Biochemist: The target is a kinase from Actinomycetes: MEERRRRASGQPTVHLLCGLPGAGKTTVARQLEAGLPAVRFSLDEWMLRLYPDLHFASGNYAELAEACKSLMWDTALQILPAGTDVVLDWNQWSRERRAVWAGRAEAAGAAVVVHYVRTPLQTSIERVAARAGRREAGSHRLEEADVRHMAGIFQEPEPSEGLRILS

The starting design is an 81-residue minibinder: RDRDRDRDRDLRRVRMTMGARYRDASGKLRYEEITVDIDVPDLDDDDRRPRYFTVRMDFTLGGRTVRAEPIYDLRNRDAFQ

Computed backbone of the complex, before any changes:
Amino acid sequence: MEERRRRASGQPTVHLLCGLPGAGKTTVARQLEAGLPAVRFSLDEWMLRLYPDLHFASGNYAELAEACKSLMWDTALQILPAGTDVVLDWNQWSRERRAVWAGRAEAAGAAVVVHYVRTPLQTSIERVAARAGRREAGSHRLEEADVRHMAGIFQEPEPSEGLRILS
Amino acid sequence: RDRDRDRDRDLRRVRMTMGARYRDASGKLRYEEITVDIDVPDLDDDDRRPRYFTVRMDFTLGGRTVRAEPIYDLRNRDAFQ
């Protein structure tokens, strides 16, 4: 019954991303967007468009980013019934974040895939440092300290989470 | 502040356009643009007005028409859901 219902609906997938800053998450997200029936929602692009003068270190950035994710998700909920995949292009760096977003996707009738973009710490630092000389479109300027901070709190996805993880 | 009419004239409207690929009922790959309009209040206002925005969804994807205008009140986190 449940298996037949999923196949008959042409079940869409919600694609989650995790990895260090500079690991290549947006590259993977754009590859999914180009290669699948999918829509990509980029938190950085939306935040820069909605709040072009808001610095990411501002005291209210995190609160506004959460509101932005909510409106992106409401839009995604209108897209998924068409059988189109959704790519959530922001970092699901913790077990809790992955569980929350997987739960939302499953409640909407979608399958879930976590794309773990595994890149060595030093490589991520070098990529971020190479970009620090100028701002890239659609992304915030990051420094080595940001990569090292994330590496200290990053929770690698594990099989015990019960999610489909692709690396 | 005498600005009750400013909400339509002074709000920043941001249009987000996203490309969407989907398979129609015959299995053919199609492309449509999804557009969402967002009315964004000024964050630098010093009179502590409510921080909220309105999202206007008015698009069609795969024969489905979507029209909705949810309001997000940033000072009440429970209302974001």

Where do they meet?

Structural biologist: The binder's strands lie against target helices carrying W46, L50, L71 and I79, and beside the target strand around V39. All structures and effects on binding here are computed, with no experimental test.

Biochemist: Take M16I, L74V and R75F. M16, on the first strand, meets target W46 and R49. In a loop, L74 meets target L64 and R75 is free. Is this mutant a better binder?

Structural biologist: No, they're predicted to be on par, so we keep the start. I16 holds only target W46, V74 grazes A67 and F75 reaches E63. Small gains and losses may cancel.

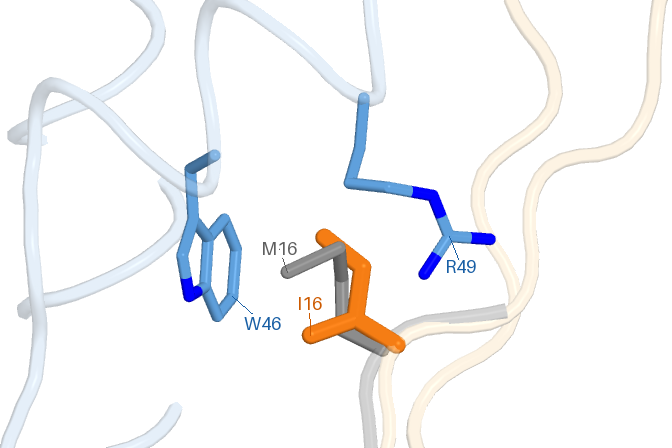
M16I by target W46 and R49, with the old side chain gray, the new one orange and target residues blue. Here and below, any dashes link polar atoms that lie close in one sampled model; the text follows the consensus of the predictions, so the two can differ.

Biochemist: First-strand R23 grazes target P37, while loop residues L43 and F80 cover target Y51, L54, L64 and A67. What happens to affinity with R23Y, L43R and F80L?

Structural biologist: Predicted affinity falls. Y23 gains target R6 and P37, but R43 and L80 make no lasting contact. Putting a charge against leucine's greasy patch is a plausible cost.

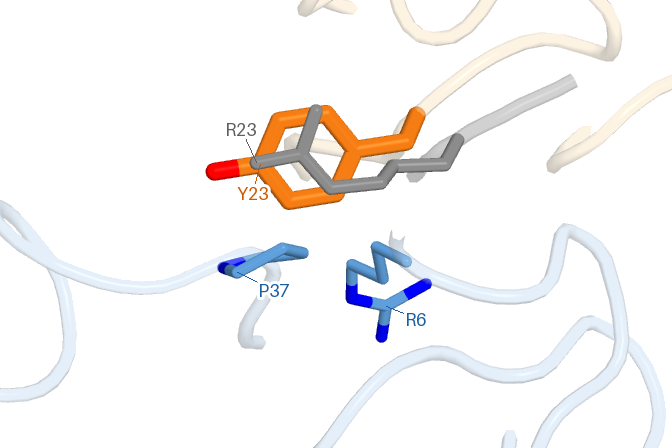
R23Y with target R6 and P37.

Biochemist: On the first two strands, V14 touches target R49 and L50, M18 touches V39, F41 and W46, and I38 touches W46 and L50. What do V14W, M18W and I38Y do to binding?

Structural biologist: Modelled binding decreases sharply. The rings add contacts, including hydrogen bonds from W18 to the target's R40 backbone and Y38 to its T75, but binder V40 loses target Y51. So much bulk may disturb the fit.

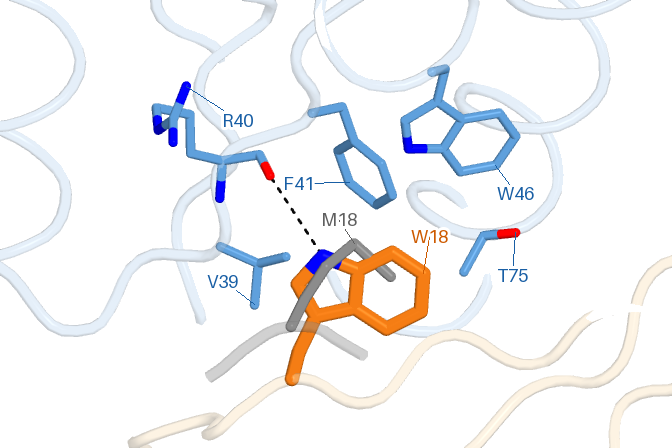
M18W among target V39, R40, F41, W46 and T75.

Biochemist: R12 hydrogen-bonds to the target's L50 backbone, while fourth-strand R64 and V66 rest on target P81 and Q78. How would R12V, R64V and V66S change the interaction?

Structural biologist: They're expected to weaken it greatly. S66 keeps target Q78, but both valines lose touch. They probably lack arginine's reach, and their side chains cannot hydrogen-bond.

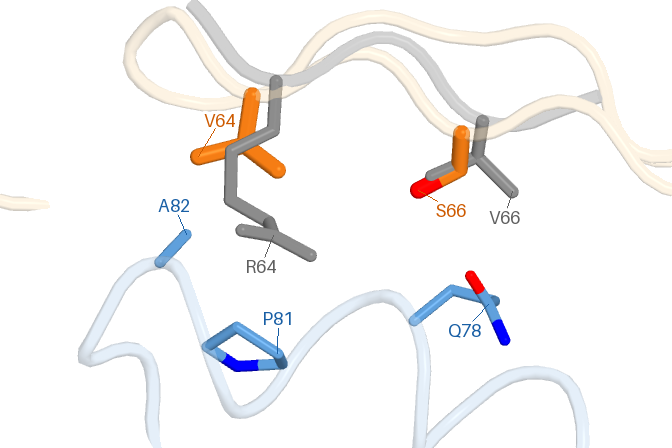
R64V and V66S near target Q78, P81 and A82.

Biochemist: Binder R21 hydrogen-bonds to target A34, A38 and T84. Do R21Y, R64H and V66D, the latter two again facing target P81 and Q78, make a better binder?

Structural biologist: No, a poorer one is predicted. Y21 meets target P37 and keeps only the T84 bond, while H64 and D66 disengage. Looser anchoring at this end could explain it.

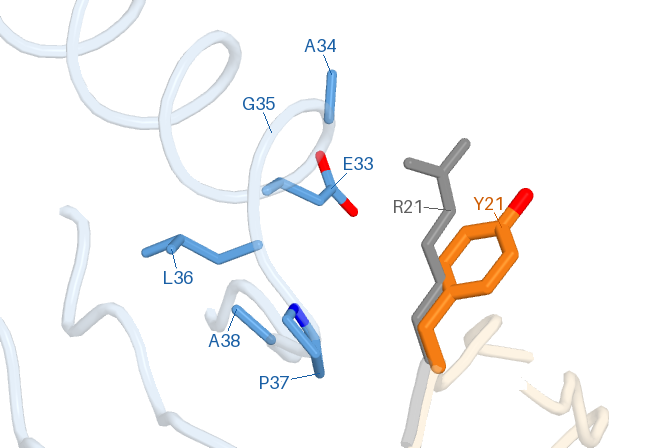
R21Y beside target E33 through A38.

Biochemist: V14 and I38 flank target L50, and first-strand A20 just reaches target A38 and V39. What happens to affinity with V14T, A20E and I38V?

Structural biologist: Predicted affinity falls steeply, and the mutant cannot be placed reliably. Thinner nonpolar cover or a charge crowded against the target strand might be responsible.

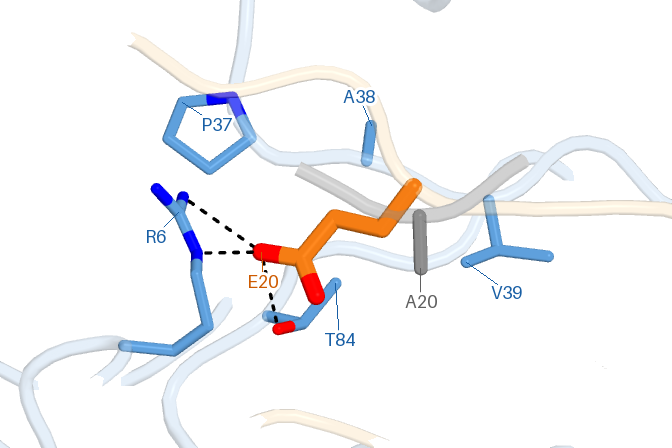
A20E near target R6, P37, A38, V39 and T84.

Biochemist: V66 meets target Q78, L74 meets target L64, and R75 is free. What do V66Y, L74K and R75N do to binding?

Structural biologist: Computed binding decreases. Y66 keeps target Q78, K74 brushes E63 and N75 stays free. Binder R49 gains a salt bridge to target E63, but binder L61 and R64 lose target I79 and P81, which may matter more.

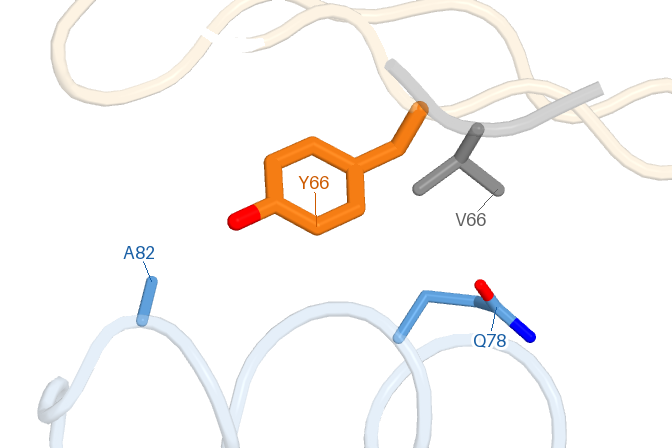
V66Y with target Q78 and A82.

Biochemist: M16 touches target W46 and R49, loop residue D45 is free, and third-strand F53 touches target A67 and L71. How would M16I, D45P and F53M change the interaction?

Structural biologist: They're predicted to strengthen it, making this the best design so far. I16 keeps target W46, M53 spans Y51 and L71, and P45 stays free. Binder M57 and P70 gain target Q78 and D74. Flexible methionine may fit better, or proline may stiffen the loop; neither is isolated.

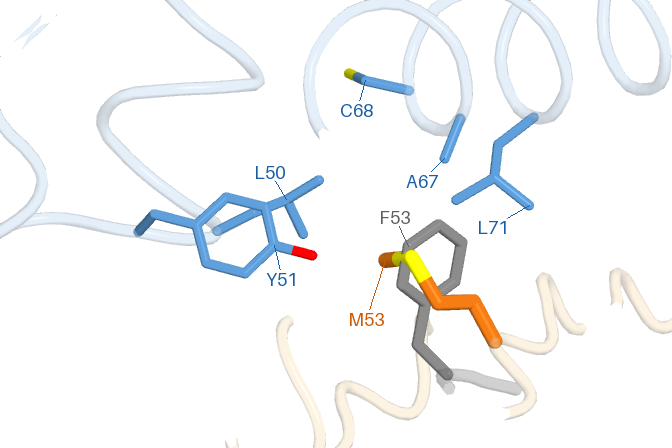
F53M among target L50, Y51, A67, C68 and L71.

Biochemist: In that design, A20 skims target A38 and V39, R23 rests on P37, and second-strand I34 covers I79. Do A20M, R23H and I34R make a better binder?

Structural biologist: No, a far poorer one by prediction, with no trustworthy placement. Methionine may crowd alanine's space, and charged arginine seems a poor partner for the target's isoleucine.

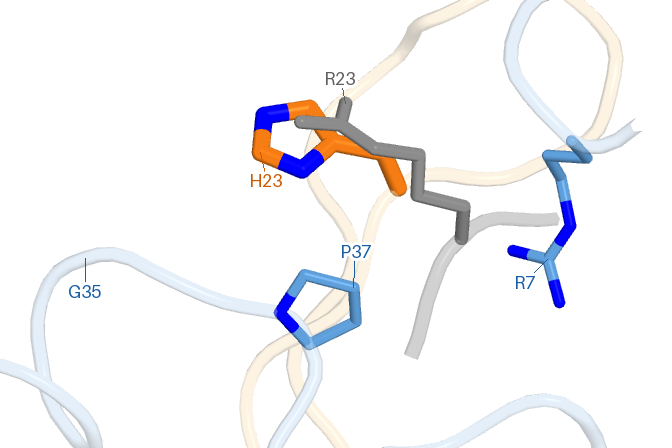
R23H laid onto the earlier design's pose, near target R7, G35 and P37.

Biochemist: Binder loop residues D44, R51 and F80 have no steady contact here. What happens to affinity with D44R, R51A and F80N?

Structural biologist: Predicted affinity rises, so this becomes the best design so far. All three positions stay free, while binder R77 gains target E63 and binder L43 loses target L64. The contacts don't really explain the improvement.

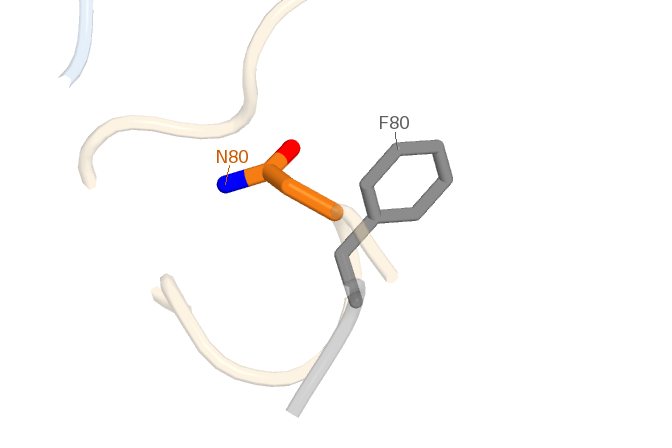
F80N, with no target residue close enough to draw.

Biochemist: Building on that, A20 skims target A38 and V39, third-strand V55 touches L71, and loop residue P70 touches D74. What do A20V, V55Y and P70Y do to binding?

Structural biologist: Modelled binding drops heavily, and the binder sits differently. V20 and Y55 make no lasting contact, and Y70 lands on target E96. The larger side chains may not fit the original arrangement.

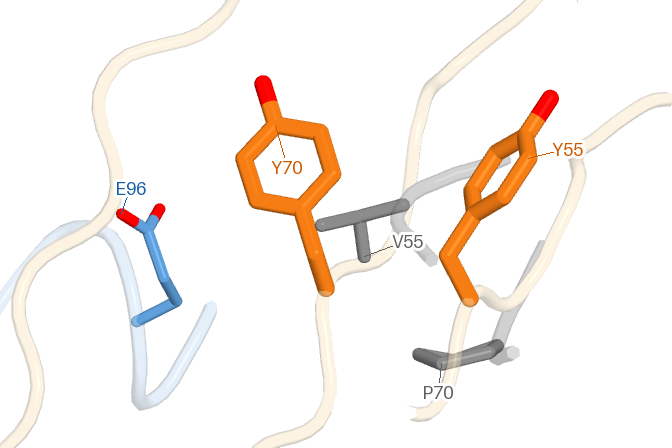
P70Y and V55Y with target E96, the old binder laid onto the new pose.

Biochemist: V40 meets target Y51, third-strand L61 covers I79 and A82, and L74 now only brushes L64 and A67. How would V40A, L61Q and L74I change the interaction?

Structural biologist: They're expected to weaken it greatly, leaving the binder's position uncertain. Shrinking V40 and making L61 polar could loosen both ends of the nonpolar surface.

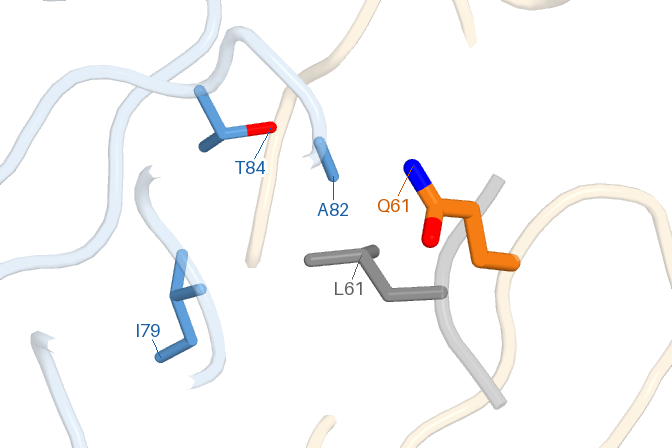
L61Q near target I79, A82 and T84.

Biochemist: M18 lies against target V39, F41 and W46, L74 brushes L64 and A67, and loop residue R77 meets E63. Do M18L, L74E and R77K make a better binder?

Structural biologist: No, a much poorer one is predicted. L18 keeps those neighbors, but E74 and K77 disengage and the binder shifts. The new acid may be unwelcome near target E63, or branched leucine may alter the fit.

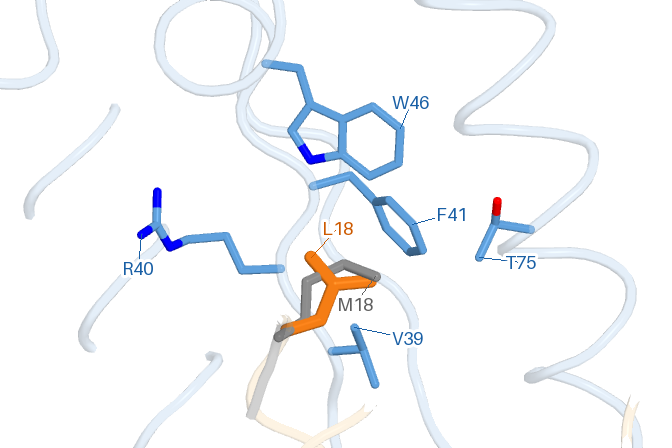
M18L among target V39, R40, F41, W46 and T75.

Biochemist: M18 has those same partners, L61 covers target I79 and A82, and fifth-strand I71 grazes target L71 and D74. What happens to affinity with M18F, L61K and I71E?

Structural biologist: Computed affinity falls sharply, with no dependable placement. Lysine against a nonpolar patch, glutamate near an aspartate and a rigid ring replacing methionine are all suspects.

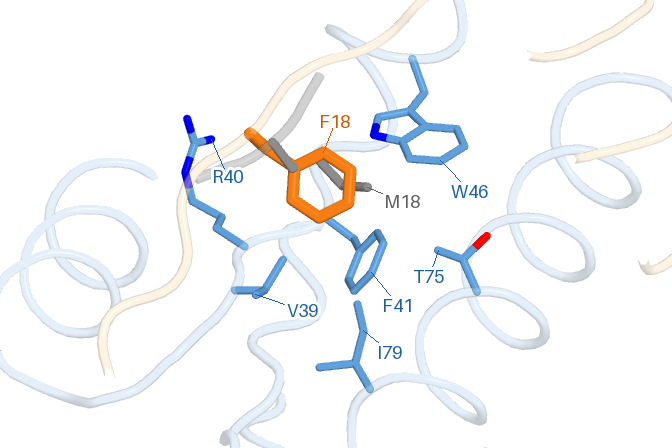
M18F among target V39, R40, F41, W46, T75 and I79.

Biochemist: I16 now touches target W46 and R49, M53 touches Y51 and L71, and L74 brushes L64 and A67. What do I16W, M53Y and L74N do to binding?

Structural biologist: Predicted binding decreases greatly. W16 adds target L50, Y53 trades Y51 for A67, and N74 disengages. Binder M18 and R77 lose target V39 and E63, so the rings may displace useful contacts.

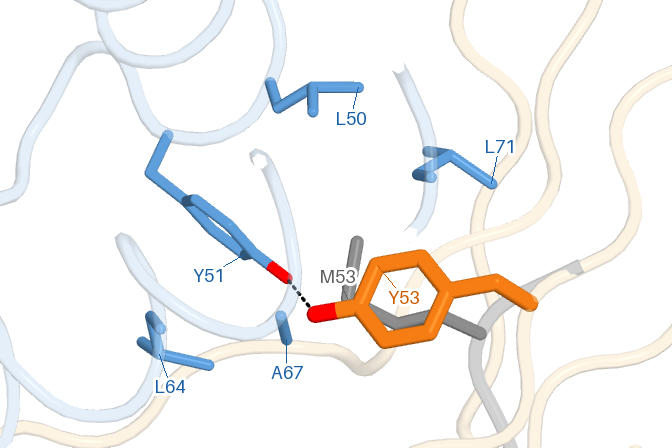
M53Y among target L50, Y51, L64, A67 and L71.

Biochemist: R12 bonds to the target's L50 backbone, first-strand Y22 grazes target P37 and T84, and R64 lies on P81 and A82. How would R12A, Y22L and R64W change the interaction?

Structural biologist: They're predicted to weaken it severely, and no placement is convincing. Both arginines also went in an earlier, much poorer mutant, suggesting that at least one matters.

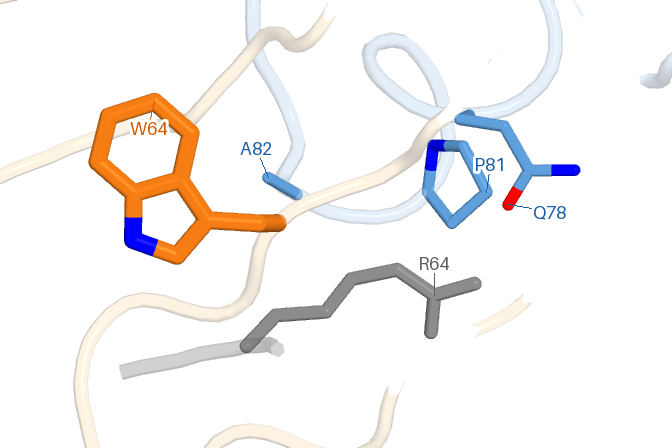
R64W laid onto the earlier design's pose, near target Q78, P81 and A82.

Biochemist: R15 grazes target R49, I16 touches W46 and R49, and L74 brushes L64 and A67. Do R15Q, I16F and L74V make a better binder?

Structural biologist: No, a far poorer one in the prediction. Q15 disengages, F16 keeps its partners and V74 meets target L64. Binder I34 loses target I79, and as with W16, binder M18 loses target V39, so a ring at 16 may disturb its neighbors.

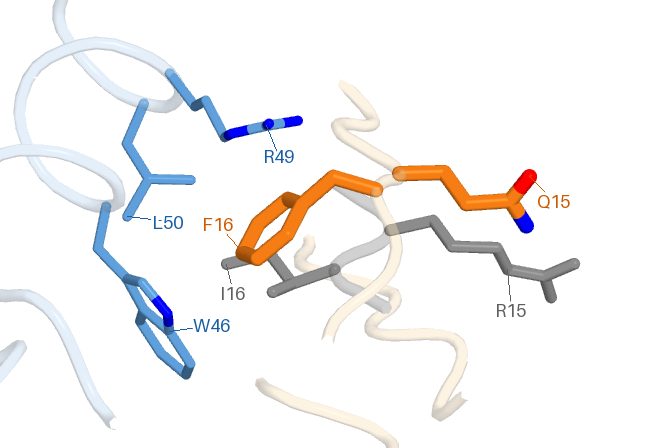
I16F and R15Q by target W46, R49 and L50.

Biochemist: Which design is best overall?

Structural biologist: The one carrying M16I, D44R, D45P, R51A, F53M and F80N: RDRDRDRDRDLRRVRITMGARYRDASGKLRYEEITVDIDVPDLRPDDRRPAYMTVRMDFTLGGRTVRAEPIYDLRNRDANQ

It is predicted to bind far better than the start, with a confidently modelled interface.

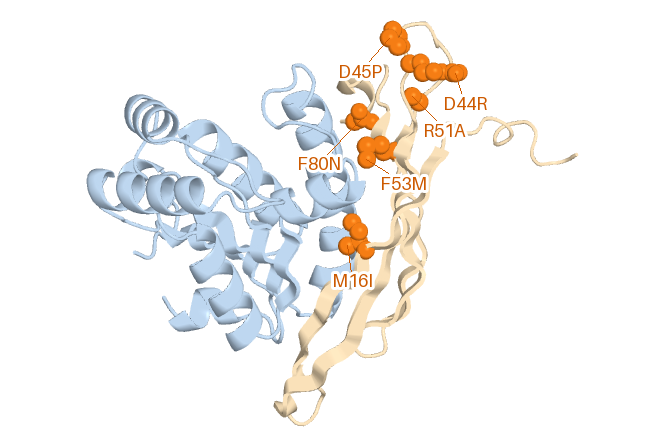
The final complex, target pale blue and binder pale orange, with changed side chains as orange spheres.

Biochemist: What does this target want from a binder?

Structural biologist: The predictions favor moderately sized nonpolar side chains on the strands. Binder V14, I16, M18, V36 and I38 cover the target around W46 and L50. Binder V40, M53 and V55 cover target Y51 and L71, while binder I34, M57 and L61 cover target T75 through A82. At the edges, they favor arginines at 12 and 21 for hydrogen bonds to the target backbone, and at 64 for reach.

Changes always came in groups, so individual lessons are inferences. Still, the predictions argue against rings at 16 and 18, anything larger than alanine at 20, and polar or charged residues at 34 and 61. They leave more freedom at loop positions without steady contacts.